# Side-chain changes in a minibinder against a putative amidase

The target was a putative N-acetylmuramoyl-L-alanine amidase from a viral metagenome, possibly a single domain of it.

Target sequence: MRKINLIVIHCSDSTFADAALIRKWHVEERHWADIGYHYVILNGCRKKDDYHLLDDGLLEIGRPLEQIGAHVEGKNANSIGVCLIGTKDFTGPQFSTLSKLVHNLLKQFPNSDVLGHYEAQNSKGSKTCPNINMAWLRDSILDLNHKTEPNVDLV

Starting binder: DIEKIFASKNLDSEEIVQLMLKAKDEEEFKEILEAARKHRKGFSFFSLQNSAFSVIEKKLGRKIARRVLRKARRKNPLAFLLFSFIVKKLRQ

Structure prediction before any mutation:
């Protein structure tokens, strides 16, 4: 297993998608070897305006975890990429799944930092990805004492 | 009219927070929250908290924002009435 010390949170900057569609974008349009993210968390809309409750917060696997991703320039080798489908607002199920995923990853890689894409990159690429205040997110979902369950109600 | 605003426009969490900052009192704040819950498909109080936190952090600083978030999480009731009615409308 490669050395992991960084978990990077991204958004798709789309109102819909799933892992298969992102894989198509990365492989066919960007000519990458595979999807760049290791995990994708759905918002219920695999297709535009086509909401399905069972897909909301669904965790899908992207690139295998043992493989180096393609999601943050200069830091792919030591990081895990997690992509939330969405633009600015994300669903309660997405935050719940994200919290559980991050807790599990921190059990496997206990000294890892959790950063937003905008915090991890060294260039002026995406300045706002994942469009979440990471100080808030870390305080809201990281329970340093106990579980990763969010402390806030989900709607 | 709050109901008409939400019926006619799909506001995001940042826009909802901005509307809450214009609320004259707690009753109007609660009306805004209720309208958002009724009219927004997939409404997420979590996203609303993110936006409220960001506004508090920007206007009052990270120390204050983190302190009020932690207090709200401990007390909860509607995330301590959404970070004490967005830190009493950013300390009017």

All structures and outcomes here were computed, and none was measured in an experiment.

## Design 1: S44N

The binder's loop residue Ser44 hydrogen-bonded to the backbone of target Phe90 and lay against Thr91. With asparagine there, predicted affinity held steady. Asn44 kept both contacts, so either small polar side chain seemed adequate. The starting binder remained the template.

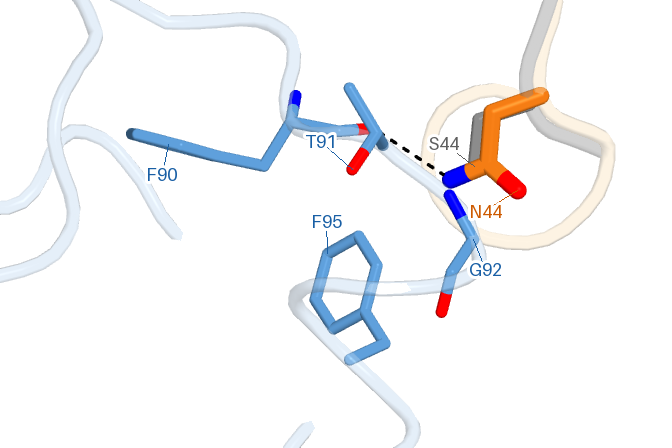
S44N beside target Phe90 and Thr91, with the old side chain gray, the new one orange and target residues blue. In every panel, a dashed line is a polar contact in that particular model; only those that persist from model to model count as bonds in the text.

## Design 2: S47R, S54G, R70I

Binder Ser47 touched target Asp89 and hydrogen-bonded to the Phe90 backbone, Ser54 hydrogen-bonded to Asn133, and Arg70 formed a salt bridge with Asp139. Together the changes were expected to hurt badly. No reliable complex emerged. Crowding by Arg47 and the loss of two polar partners were plausible causes, but could not be separated.

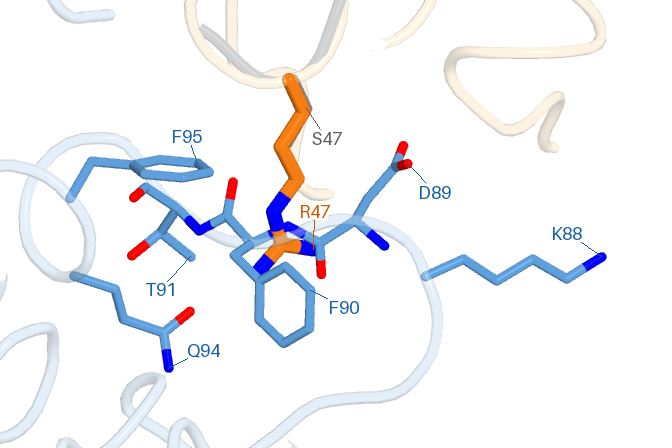
S47R near target Asp89 and Phe90, overlaid on the template's pose.

## Design 3: S13L

Binder Ser13 hydrogen-bonded to target Asp89 through both backbone and side chain. The leucine variant was predicted to bind more weakly. Leu13 only grazed Asp89, and binder Ser44 and Ser47 also lost some packing. A hydrocarbon probably could not replace a hydroxyl beside this carboxylate.

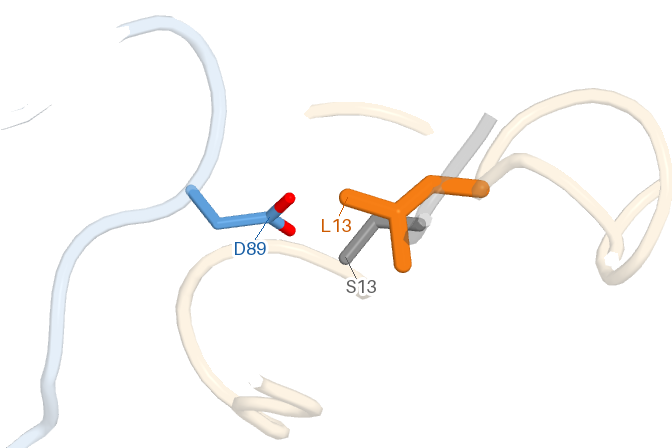
S13L beside target Asp89.

## Design 4: E14D

Binder Glu14 only brushed target Lys88. Shortening it left predicted affinity about level. Asp14 and nearby binder Asp12 both formed salt bridges with Lys88, perhaps worth little in competition with water. The template stayed the same.

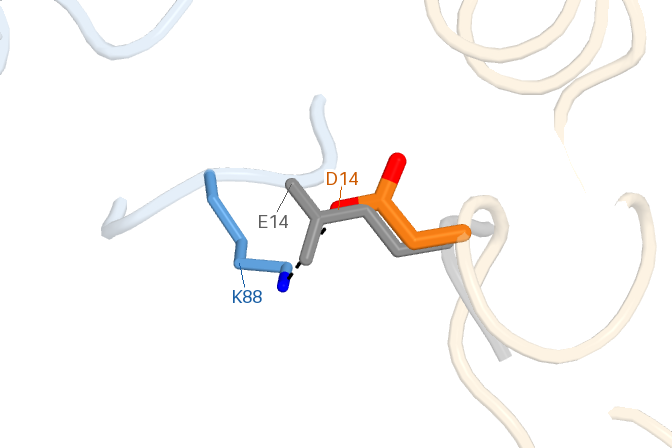
E14D beside target Lys88.

## Design 5: N50L, S54N, R70G

Binder Asn50 rested on target Ile132 and Trp136 and hydrogen-bonded to the Asn133 backbone. Ser54 also bonded to Asn133, and Arg70 paired with Asp139. Predicted affinity fell sharply. Asn54 kept its bond, but Leu50 offered only packing and Gly70 made no lasting contact. The lost polar interactions, or glycine loosening the helix, may have been responsible.

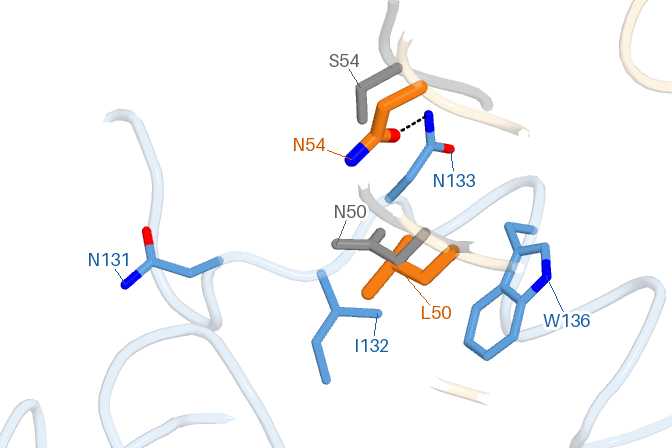
N50L and S54N near target Ile132, Asn133 and Trp136.

## Design 6: R73Q

Binder Arg73 hydrogen-bonded to the backbone of target Asp139 and leaned on Ser140. The glutamine variant was predicted to bind more tightly and became the template. Gln73 preserved the hydrogen bond, while binder Leu69 now packed against Ser140. The shorter side chain may have let this helix settle better.

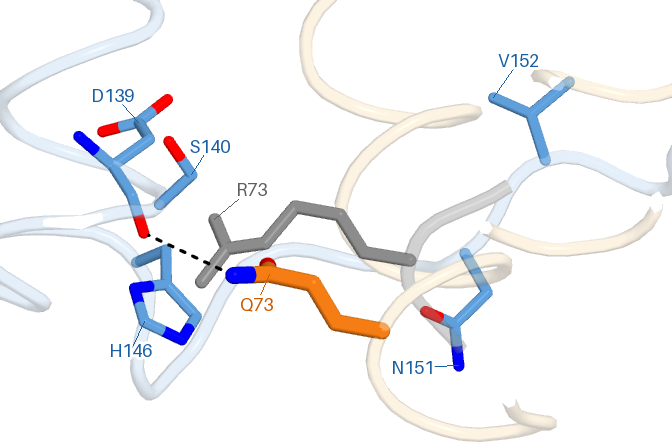
R73Q near target Asp139 and Ser140.

## Design 7: I64Y

Binder Ile64, in helix 5, had no persistent contact with the target. Tyrosine there brought a large predicted loss. It made no steady contact either, yet the binder shifted, losing the bond from Ser44 to target Phe90 and some packing by Ser47 and Asn50. The effect appeared indirect, and contacts at position 64 did not explain it.

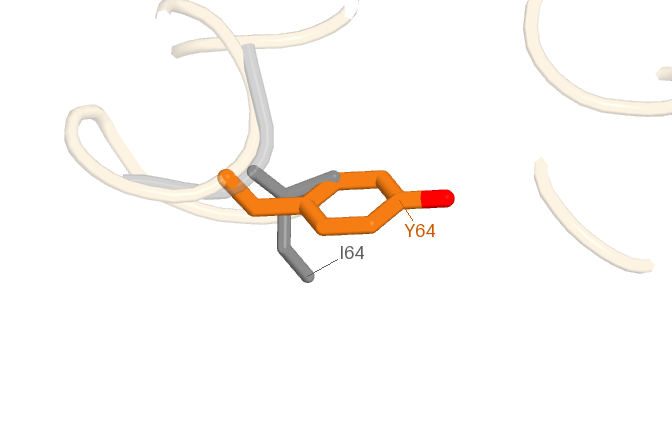
I64Y with the old binder overlaid on the new pose and no target residue close enough to draw.

## Design 8: F46E, R62I, I86V

Binder Phe46 lay against target Phe95, Trp136 and Ile141, Arg62 touched Ala135, and Ile86 had no steady partner. The combination was expected to help, and all three changes entered the template.

Glu46 covered the same hydrophobic residues, presumably using its methylene groups. Ile62 hardly reached Ala135, and Val86 stayed off the interface. Removing Arg62 may have eased repulsion from target Arg138, which it had approached in design 1, but no single change could be credited.

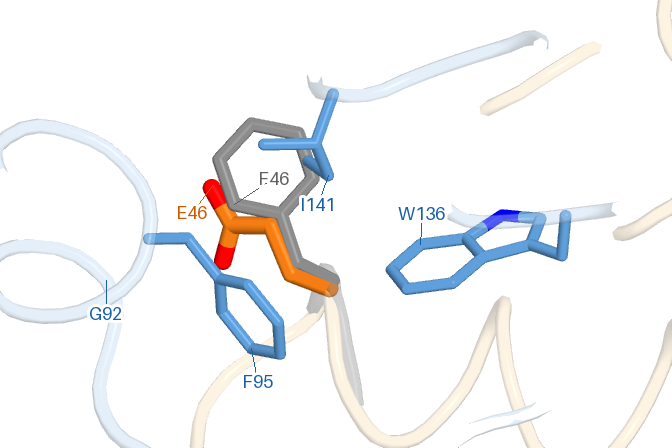
F46E among target Phe95, Trp136 and Ile141.

## Design 9: G42F, R67K, Q73K

Binder Gly42 and Arg67 had no stable target contacts, while Gln73 bonded to the Asp139 backbone. The result was neither a predicted gain nor a loss, and the template was retained. Phe42 reached target Cys45, Tyr51 and Thr91, Lys67 touched Val152, and Lys73 kept the backbone bond while adding a salt bridge to Asp143. These peripheral additions apparently offered little net benefit.

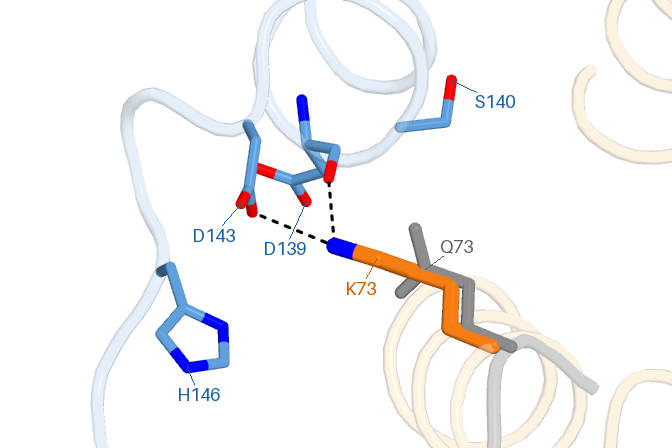
Q73K near target Asp139 and Asp143.

## Design 10: Q49E, I64Y, Q73K

Binder Gln49 packed against target Trp136, Ile64 had no steady contact, and Gln73 bonded to the Asp139 backbone. Predicted affinity was essentially unchanged, so the template stood. Glu49 kept its packing and added a hydrogen bond to Trp136, while Lys73 merely skimmed Ser140. Tyr64, still off the interface, was tolerated this time, suggesting that its effect depended on the surrounding sequence.

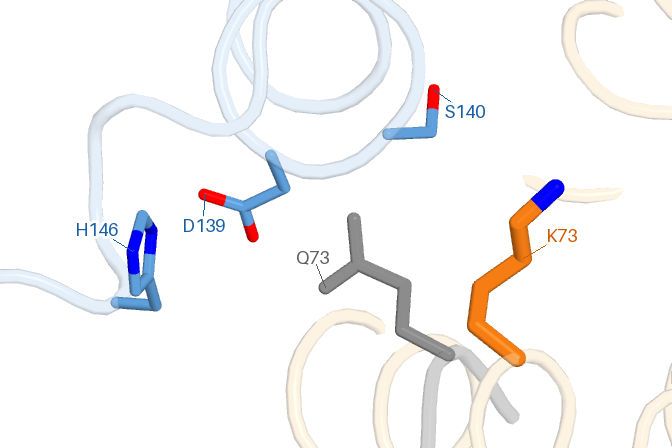
Q73K near target Asp139 and Ser140.

## Design 11: G42F, Q49E, F80K

Of these binder residues, only Gln49 had a steady target contact, with Trp136. The changes were expected to make little difference and were not carried forward. Phe42 touched target Asn43, Cys45 and Thr91, Glu49 stayed on Trp136, and Lys80 remained off the interface. Glutamate probably stood in well for the similarly shaped glutamine.

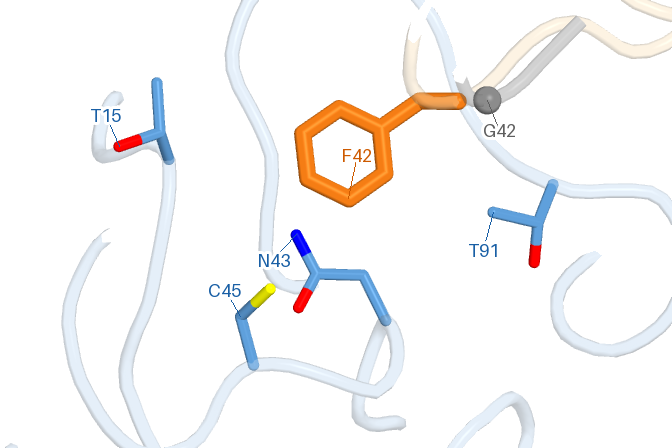
G42F near target Asn43, Cys45 and Thr91.

## Design 12: R40M, E46G, R91K

Binder Arg40 packed against target Asp89 and formed a salt bridge with it. Glu46 covered Phe95, Trp136 and Ile141, and Arg91 had no steady partner. This design was predicted to bind far more weakly. The pose moved, Met40 and Lys91 made no lasting contacts, and Gly46 scarcely touched the aromatic pair. Losing both a charge pair and hydrophobic cover was the likely cause.

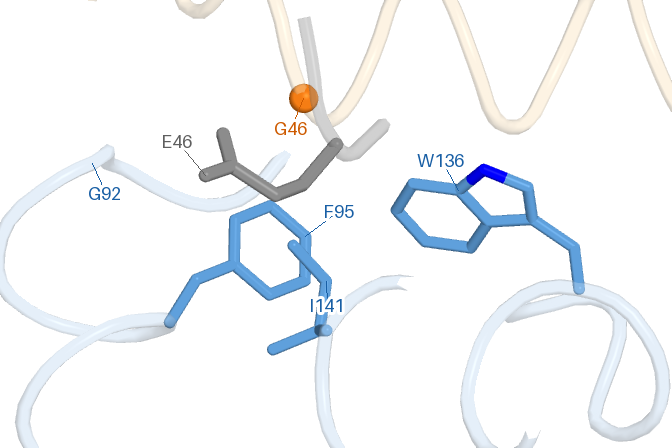
E46G near target Phe95, Trp136 and Ile141.

## Design 13: R40N, F53R, R74G

Binder Arg40 paired with target Asp89, Phe53 lay across Asn133, Ala135 and Trp136, and Arg74 had no stable contact. A steep predicted loss followed. Without a dependable pose, the new contacts were unknown. Asparagine could not supply Arg40's charge, and arginine may have suited the largely nonpolar site of Phe53 poorly.

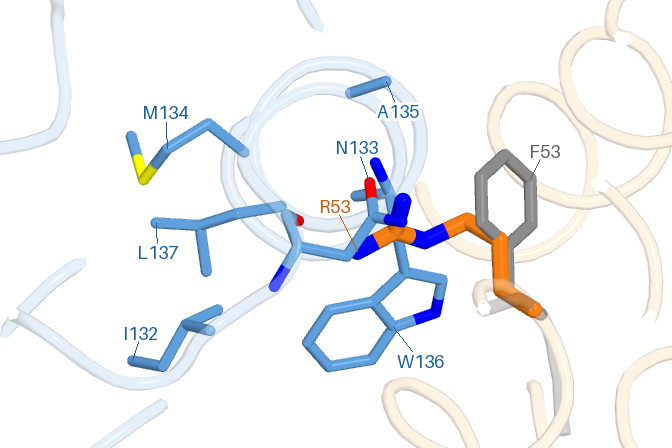
F53R near target Asn133, Ala135 and Trp136, overlaid on the template's pose.

## Design 14: E14S, Q49L, R91E

In this template, binder Glu14 formed a salt bridge with target Lys88, Gln49 rested on Trp136, and Arg91 was off the interface. Predicted affinity dropped a long way. The binder repositioned, with Leu49 on target Leu54, no steady partners for Ser14 or Glu91, and Arg40 separated from Asp89. Weaker charge pairing and a stickier residue 49 may together have favored the altered placement.

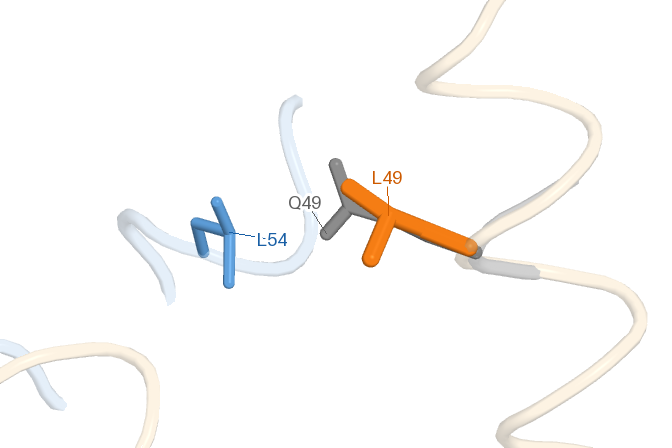
Q49L beside target Leu54, with the old binder overlaid on the new pose.

## Design 15: S47D, F53Y, E57R

Binder Ser47 contacted target Asp89 and the Phe90 backbone, Phe53 covered Asn133, Ala135 and Trp136, and Glu57 hydrogen-bonded to Asn133. These changes were expected to hurt severely. The complex could not be modelled with confidence. Asp47 may have been too large for the site or repelled by Asp89, though the other two changes could also have contributed.

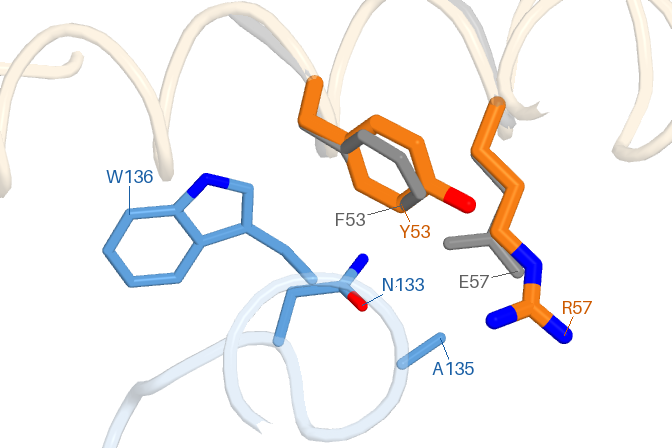
F53Y and E57R near target Asn133, Ala135 and Trp136, overlaid on the template's pose.

## Design 16: E46A, F53Y, R66E

Binder Glu46 touched target Phe95, Trp136 and Ile141, Phe53 touched Asn133, Ala135 and Trp136, and Arg66 paired with Asp139. The variant was predicted to bind much more weakly. In a shifted pose, Ala46 no longer reached Ile141, Tyr53 lost Ala135, and Glu66 had no steady partner. Reduced packing and a reversed charge near Asp139 probably shared the blame.

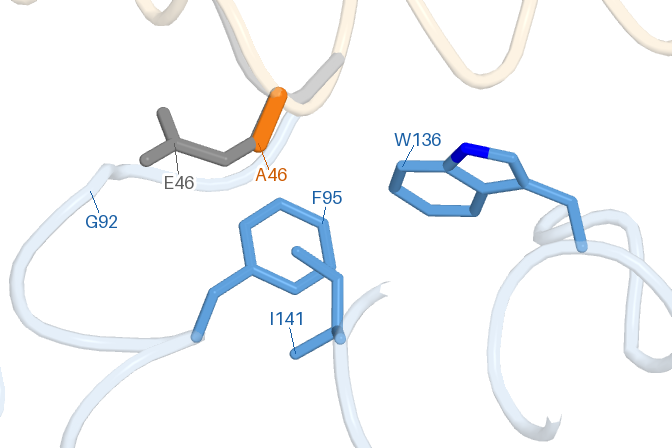
E46A near target Phe95, Trp136 and Ile141.

## What the predictions favor

The best overall was design 8, carrying R73Q, F46E, R62I and I86V. Its modelled interface was confident, and it was predicted to bind far more tightly than the starting binder.

Final binder: DIEKIFASKNLDSEEIVQLMLKAKDEEEFKEILEAARKHRKGFSFESLQNSAFSVIEKKLGIKIARRVLRKAQRKNPLAFLLFSFVVKKLRQ

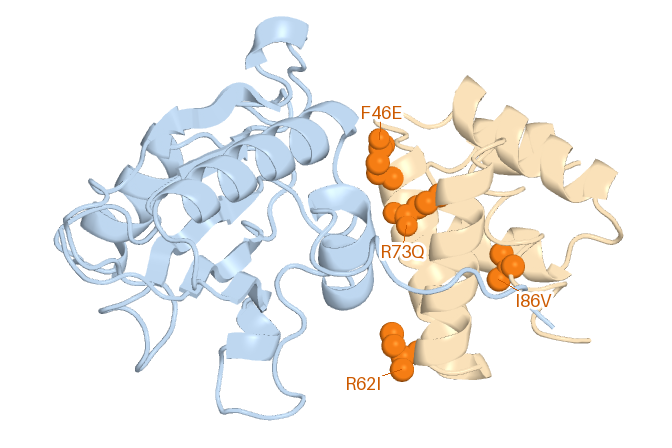
The final complex, with the target pale blue, the binder pale orange and side chains that differ from the start as orange spheres.

The predictions favored covering target Trp136 and its neighbors with binder residues 46, 49, 50, 53 and 69. That meant a long side chain at 46 (glutamate or phenylalanine), glutamine or glutamate at 49, phenylalanine at 53 and leucine at 69. Asn50, Ser54 and Glu57 supplied hydrogen bonds to target Asn133.

Around target Asp89 and Phe90, the favored binder offered Ser13, Ser47, serine or asparagine at 44, and a positive Arg40. At target Asp139, it offered Arg66 for the carboxylate and Gln73 for the backbone.

The predictions argued against leucine at 13 and, less directly because the changes came in groups, against shrinking 46, enlarging 47, replacing Asn50 or Phe53, or removing the positive charges facing Asp89 and Asp139. Extra contacts at the rim brought no predicted gain.